Researcher: The target is a PD-(D/E)XK nuclease family protein from Micrococcales, or possibly one domain of it: MPQLKEAFLASEWAWRTPIDVEVAIETVIDGIAVRGRIDAVFGRTDGGVTVVDWKTGPQPSGADAAHRALQVGAYALAYVRLRGLSPDQVDAAFYYARTGTTVRPTLPDEAELIRLLGSIAD

The starting design is a 93-residue minibinder: MEEDLAEIKRIGAEFIIEAERKLEEGGSDEDLIRIARRYRRRLRPYKRELRRRRGDGFILDHLHNMVTGDEPSLADIKKILRHVERMEERMER

Backbone model:
Amino acid sequence: MPQLKEAFLASEWAWRTPIDVEVAIETVIDGIAVRGRIDAVFGRTDGGVTVVDWKTGPQPSGADAAHRALQVGAYALAYVRLRGLSPDQVDAAFYYARTGTTVRPTLPDEAELIRLLGSIAD
Amino acid sequence: MEEDLAEIKRIGAEFIIEAERKLEEGGSDEDLIRIARRYRRRLRPYKRELRRRRGDGFILDHLHNMVTGDEPSLADIKKILRHVERMEERMER
């Protein structure tokens, strides 16, 4: 517990205020149901947003990391459609609380996200 | 400046950690104000930087309140501590 607090206070996230927290996502994208929750959304100075997912476990690698990027990418796409933003106005971050590490994955573009979501839903 | 902001964050983090530790030990509201007075003195040189940073974040706003008033406000102290607690609770889910 104290280690988590120290790491958080050393992170960028402690010193900013999220514009949205615990955002429920329940929508249909190109015929595919997307359900989930975004832990936090922060505003960017350029008017875009960063979708942040808090993680208490170890950082994944390989296919696990790609799968998590797909999931957060789907939530980010749903969020920007809900808010009337374009896909280039969103990025994502994973915050690993045990280490205070922030990772910003490269999200698939919208066409790739829709294709990958279609393959998983089937 | 970025160096000033980094120092503000370091001082603020130390304040939060010390204040929460005091509460866990059974400390009183007066103990919190006493702690806040010490950190207010350390933050006072950064009053102008804190003013420039108004609106950037909840904690920074309330640290600015601490250096602009005659005394630290217990309400501001508790708002800072509650904010950190709520963020931690969300991360532990």

Where do they meet?

Modeller: Binder helices 1, 4 and 5 cover a site that includes the target's helical Lys5, Phe8, Leu9 and Trp15, its loop residues Arg16, Thr17 and Glu22, and its strand residues Val21, Trp54 and Tyr95. The structures and outcomes here are all computed, with nothing measured. Each variant is compared with the baseline, the best design so far.

Researcher: In binder helix 4, is leucine 60 to threonine a good or bad idea for binding?

Modeller: A bad idea; predicted binding drops. Leu60 rests against the target's Trp15, whereas threonine hardly reaches it. A shorter, partly polar side chain probably leaves that broad aromatic ring less well covered.

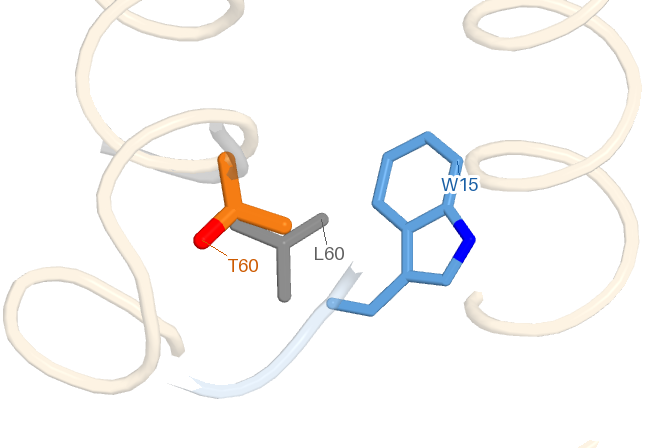
Leucine 60 to threonine beside target Trp15, with the old side chain gray, the new one orange and target residues blue. Dashes in these pictures mark polar contacts in a single prediction; the text goes by what most predictions agree on, which may be fewer bonds.

Researcher: Will lysine 9 to methionine, in helix 1, let the binder engage more strongly?

Modeller: No, about as strongly in the prediction, so Lys9 stays. Both residues lie against target Trp15, suggesting that lysine contributes through its hydrocarbon stem more than its charge. Binder Val84 also picks up target Leu9, without evident benefit.

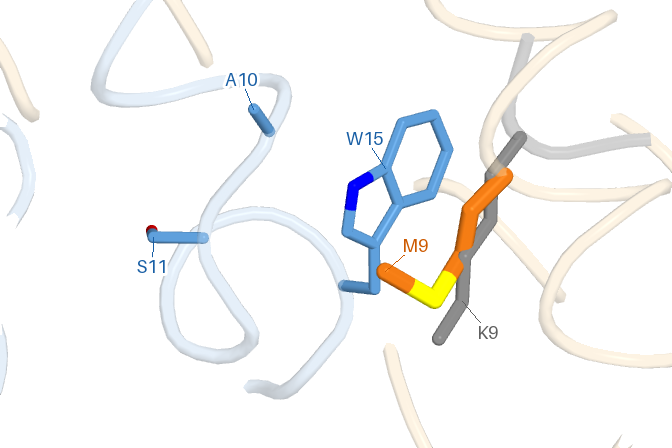
Lysine 9 to methionine, with target Ala10, Ser11 and Trp15.

Researcher: Would methionine 91 to serine, in helix 5, be preferred over the baseline?

Modeller: No, the baseline is predicted to bind far better. Met91 nestles among the target's Phe8, Trp54 and Tyr95, but serine keeps only Trp54. Small and polar, it likely leaves this aromatic patch underfilled. The contact between binder Val84 and target Leu9 appears again but cannot compensate.

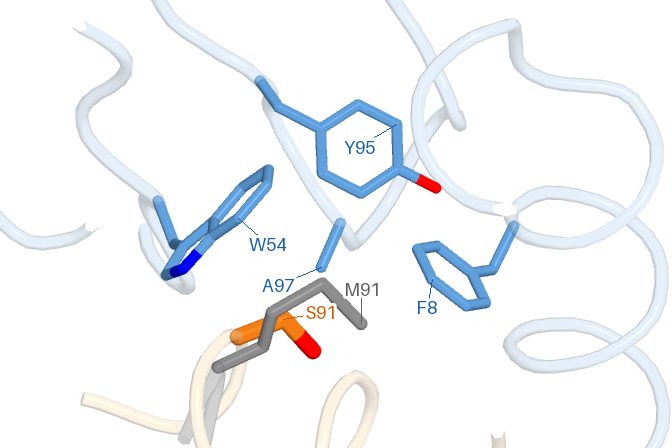
Methionine 91 to serine, with target Phe8, Trp54, Tyr95 and Ala97.

Researcher: Does the leucine 60 to valine variant bind less or more avidly?

Modeller: Less avidly, by prediction. Like threonine, valine only grazes target Trp15, and the design falls behind even though binder Leu63 now meets that ring and Val84 meets target Leu9. Valine is entirely nonpolar, so the shared shortcoming seems to be reach or shape. Leu60 stays.

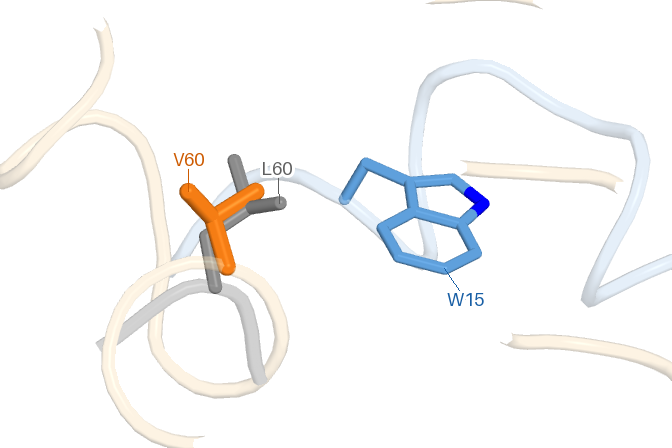
Leucine 60 to valine beside target Trp15.

Researcher: Would you expect glutamate 88 to methionine, in helix 5, to help?

Modeller: Yes, it is predicted to help, and this variant becomes the baseline. Glu88 lies against target Lys5 and forms a salt bridge with it. Methionine gives up the bridge but keeps the packing and extends it to target Leu4 and Phe8. Covering that hydrophobic surface is probably worth more than the charge pair. Binder Val84 meets target Leu9 here too, as it does in variants that bring no gain.

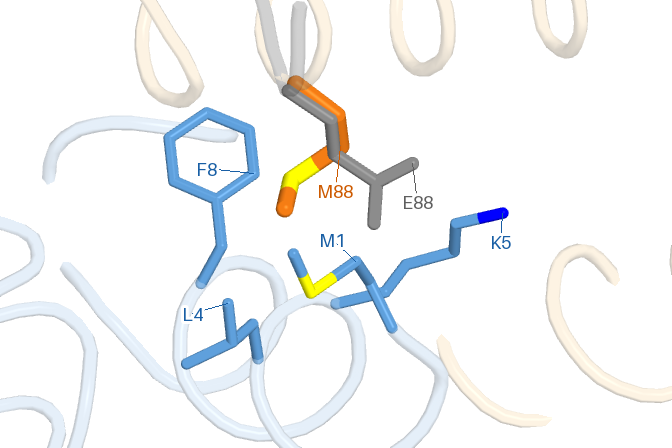
Glutamate 88 to methionine, with target Met1, Leu4, Lys5 and Phe8.

Researcher: With isoleucine 16 to lysine, in helix 1, how would the binder fare?

Modeller: Likely far worse than the baseline. Ile16 sits against target Leu9, and with lysine the prediction finds no reliable binding arrangement, so I cannot describe new contacts. Putting a charge into a hydrophobic contact is a plausible cause.

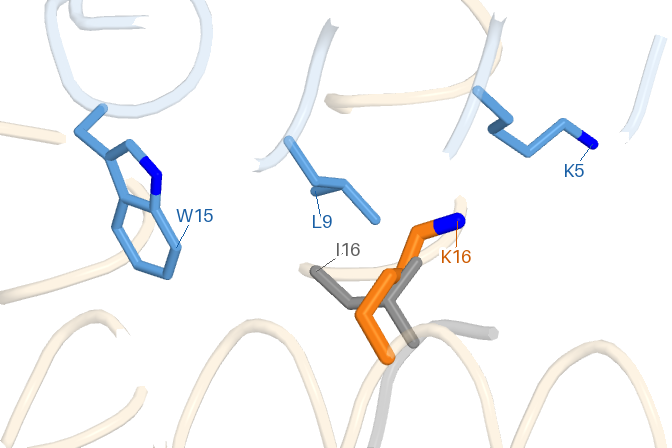
Isoleucine 16 to lysine, with target Lys5, Leu9 and Trp15.

Researcher: Is isoleucine 59 to threonine, in helix 4, a good or bad idea?

Modeller: Neither, really. Predicted binding holds steady, and Ile59 stays. Both side chains lean on target Trp15. Threonine retains the contact here that it mostly loses at position 60, which may explain why neighbouring positions respond so differently.

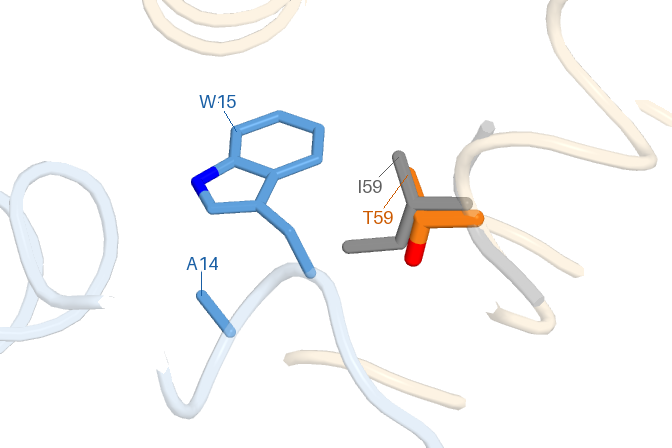
Isoleucine 59 to threonine, with target Ala14 and Trp15.

Researcher: Will glycine 57 to glutamate, in the loop before helix 4, strengthen engagement?

Modeller: No, the modelled binder engages less strongly. Gly57 just brushes target Trp15, Arg16 and Thr17, while glutamate presses against Trp15 and Arg16. Binder Phe58 trades its backbone hydrogen bond with target Thr17 for one with Trp15, binder His83 gains hydrogen bonds to the backbone of target Ala14 and Arg16, and binder Val84 loses target Lys5. Despite the new contacts, the added side chain may force a less favorable fit.

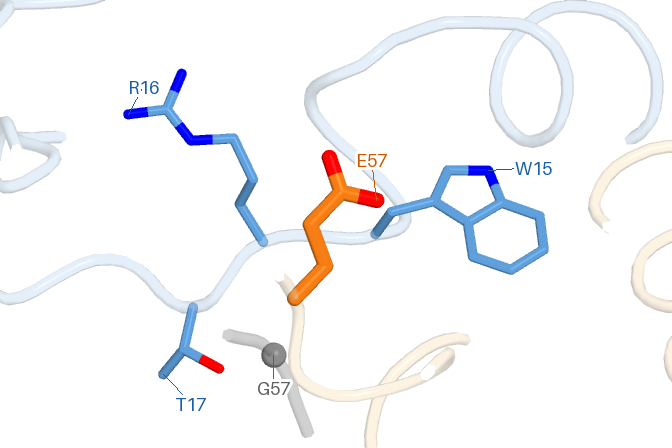
Glycine 57 to glutamate, with target Trp15, Arg16 and Thr17.

Researcher: Would methionine 88 to aspartate be preferred over the baseline?

Modeller: No, the baseline binds far better in the model. Aspartate still touches target Lys5 but loses Leu4 and Phe8. With glutamate also trailing methionine, this position appears to need a long nonpolar side chain, however inviting the nearby positive charge looks.

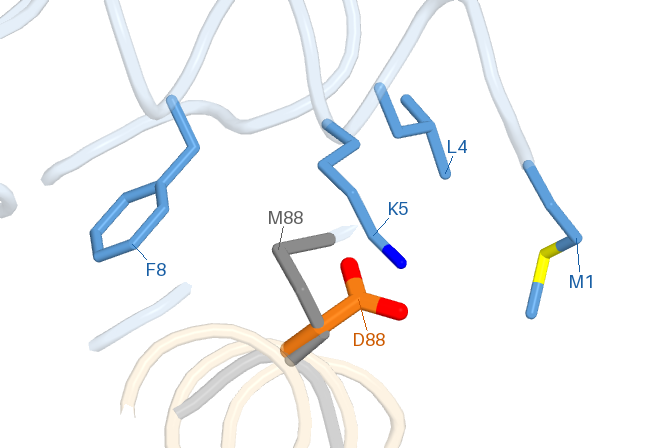
Methionine 88 to aspartate, with target Met1, Leu4, Lys5 and Phe8.

Researcher: Does histidine 83 to tyrosine, in helix 5, make the binder less or more avid?

Modeller: More avid, by prediction, so Tyr83 joins Met88 in the baseline. His83 only skims target Ala14 and Arg16, whereas tyrosine makes a hydrogen bond to the Arg16 backbone. Its longer side chain, tipped with a hydroxyl, probably reaches the target's loop more comfortably.

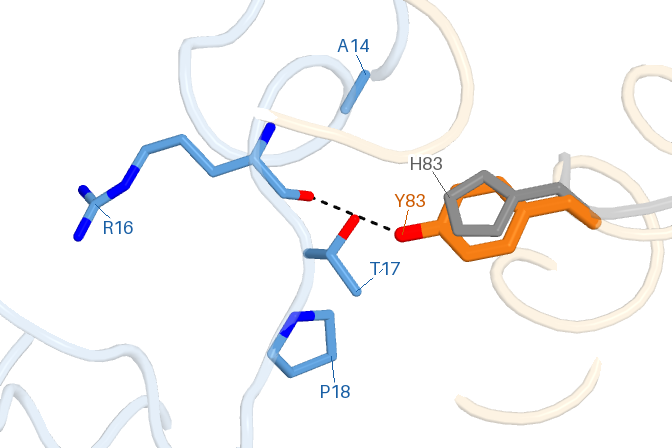
Histidine 83 to tyrosine, with target Ala14, Arg16, Thr17 and Pro18.

Researcher: Would you expect glutamate 20 to serine, in helix 1, to help?

Modeller: No, predicted engagement seems unaffected, and Glu20 stays. Its packing and salt bridge with target Lys5 give way to a hydrogen bond with the same lysine. A neutral polar partner apparently serves about as well.

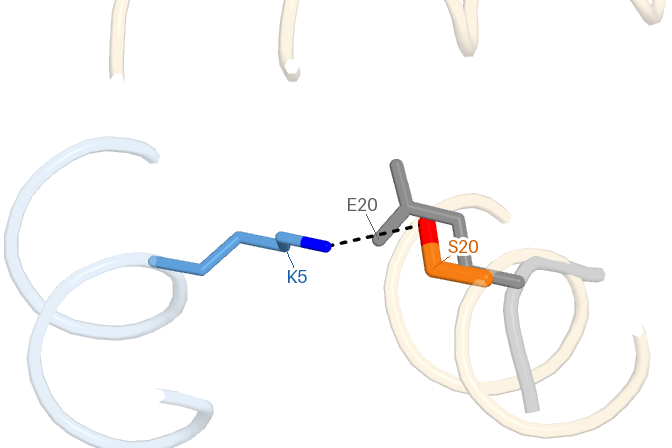
Glutamate 20 to serine beside target Lys5.

Researcher: With Tyr83 now present, how would glycine 57 to glutamate fare?

Modeller: Likely worse than the baseline again. Glutamate once more replaces glycine's light touch with packing on target Trp15 and Arg16, this time with no contacts gained or lost elsewhere. The contacts alone do not explain the drop; the loop may need glycine's small size or backbone freedom.

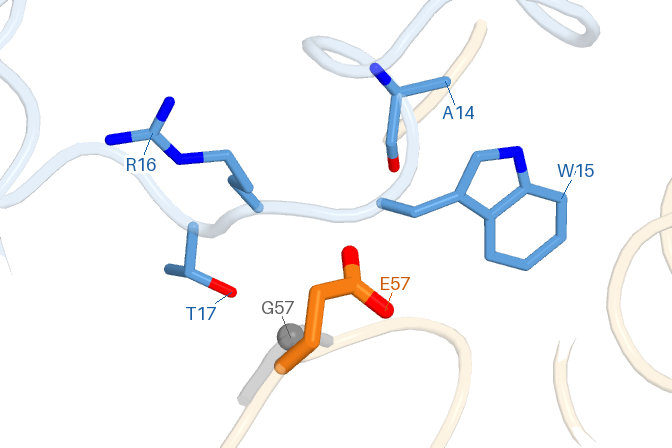
Glycine 57 to glutamate, with target Ala14, Trp15, Arg16 and Thr17.

Researcher: Is glutamate 85 to aspartate, in helix 5, a good or bad idea?

Modeller: Neither; computed binding is level, so Glu85 remains. Both acids form a salt bridge with target Lys5, whose flexible side chain can presumably accommodate the shorter partner.

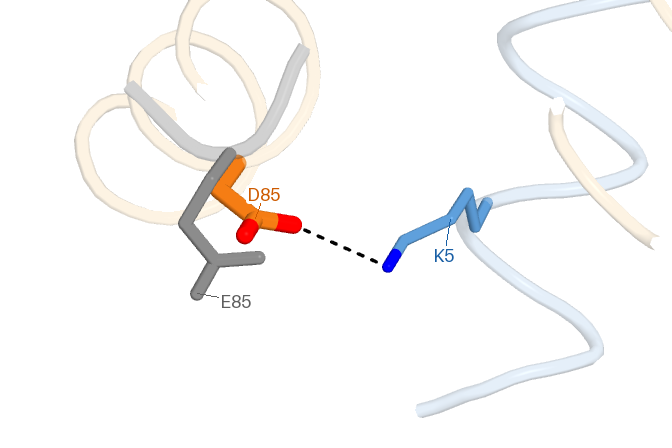
Glutamate 85 to aspartate beside target Lys5.

Researcher: Will arginine 48 to glutamate, in helix 3, let the binder engage more strongly?

Modeller: No, about as strongly in the model, and Arg48 stays. Neither residue has a lasting contact with the target, which is probably why even reversing the charge matters little.

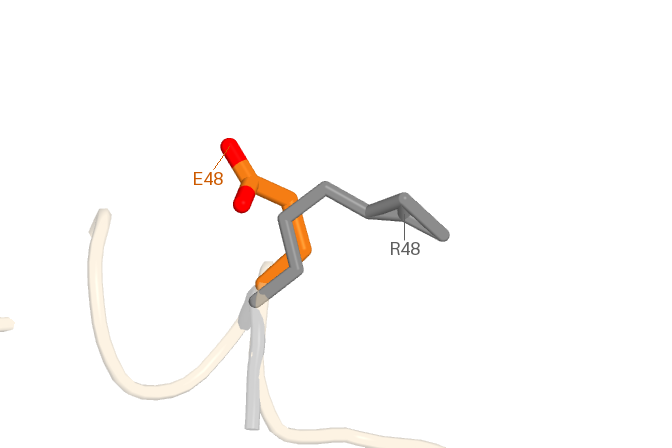
Arginine 48 to glutamate, with no target residue near enough to draw.

Researcher: Would glutamate 2 to aspartate, at the start of helix 1, be preferred?

Modeller: No, neither version is predicted to bind better, so the baseline stands. Neither acid holds a contact with the target. Elsewhere, binder Glu92 comes to rest on target Met1, to no apparent effect.

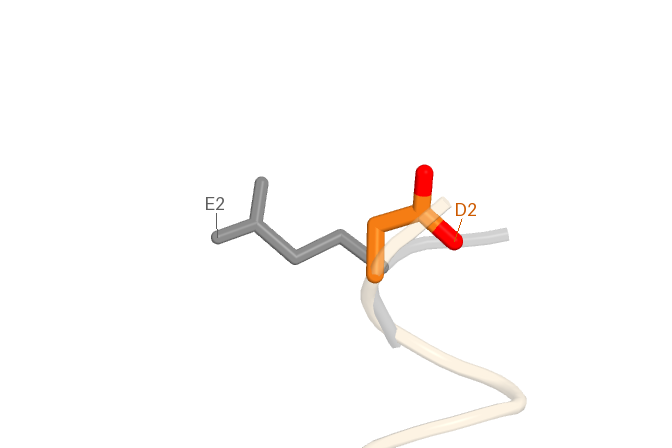
Glutamate 2 to aspartate, with no target residue within drawing range.

Researcher: Does the glycine 57 to isoleucine variant bind less or more avidly?

Modeller: Less avidly, as modelled. Isoleucine settles against target Trp15, which glycine only brushes, but binder Tyr83 loses its hydrogen bond to the target's Arg16 backbone. Charged and nonpolar replacements both fall short, pointing to limited room or a loop shape that suits glycine. Gly57 stays.

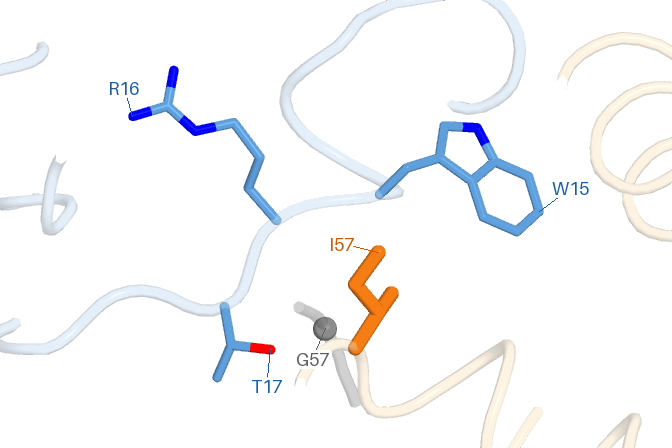
Glycine 57 to isoleucine, with target Trp15, Arg16 and Thr17.

Researcher: Would you expect aspartate 56 to glutamate, in the same loop, to help?

Modeller: No, computed engagement seems unchanged, and Asp56 stays. Either acid makes only glancing contact with target Trp15, Arg16 and Thr17, so the extra length appears to find nothing useful.

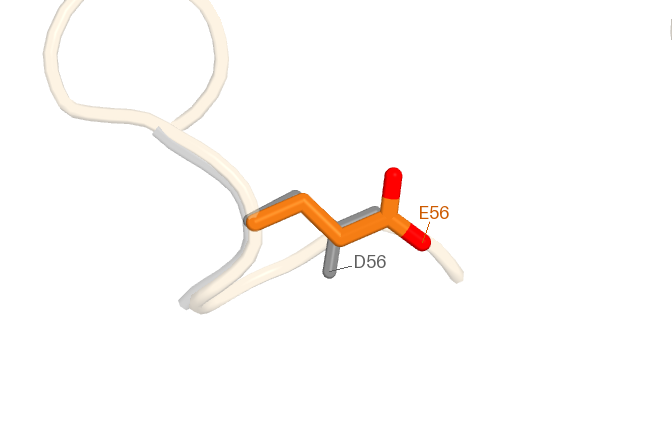
Aspartate 56 to glutamate, with no target residue close enough to show.

Researcher: Were the binder to carry methionine 91 to isoleucine, how would it fare?

Modeller: Likely better than the baseline, so Ile91 is kept. Isoleucine retains target Phe8 and Trp54 while giving up Tyr95, and binder Glu92 gains contact with target Leu4. Serine also loses Tyr95, so its poor showing more likely reflects losing Phe8 and nonpolar bulk. Isoleucine may fit these rings with less flexibility to surrender than methionine, though the contacts do not settle the reason.

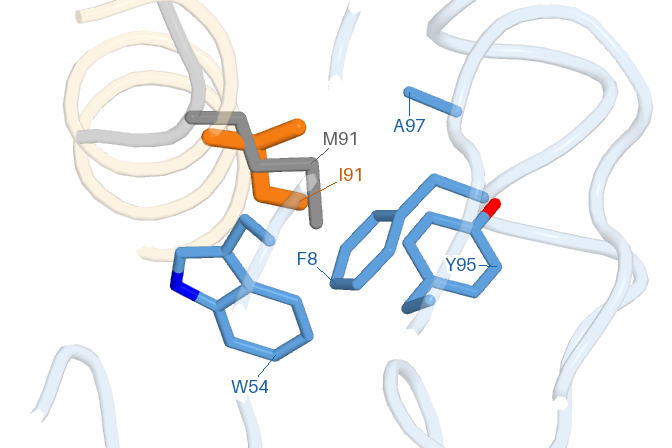
Methionine 91 to isoleucine, with target Phe8, Trp54, Tyr95 and Ala97.

Researcher: Which design is best overall?

Modeller: The one combining glutamate 88 to methionine, histidine 83 to tyrosine and methionine 91 to isoleucine. It is predicted to bind far better than the start, with a confidently modelled interface: MEEDLAEIKRIGAEFIIEAERKLEEGGSDEDLIRIARRYRRRLRPYKRELRRRRGDGFILDHLHNMVTGDEPSLADIKKILRYVERMMERIER

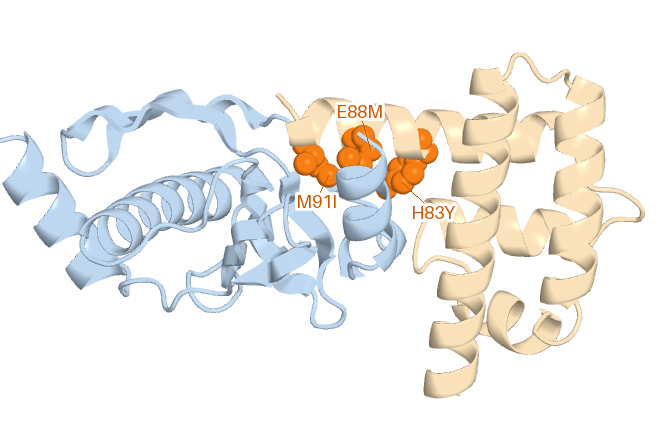
The whole final complex, with the target pale blue, the binder pale orange and side chains that differ from the start as orange spheres.

Researcher: What does this target want from a binder?

Modeller: The predictions favor hydrophobic coverage by helix 5: long, nonpolar Met88 across target Leu4, Lys5 and Phe8, and branched Ile91 against target Phe8 and Trp54, where binder Met87 also sits. They favor Ile16 on target Leu9, and leucine's reach at position 60 for target Trp15. Along the target's loop, they favor Tyr83 bonding to the Arg16 backbone, with glycine kept at binder position 57.

Binder positions 9, 20, 59 and 85 tolerate the replacements tried, each of which preserves a contact with target Trp15 or Lys5. Positions 2, 48 and 56, with little or no contact, seem indifferent to theirs. The predictions advise against lysine at 16, an acid at 88, a small polar residue at 91, shorter branched residues at 60, and added bulk at 57.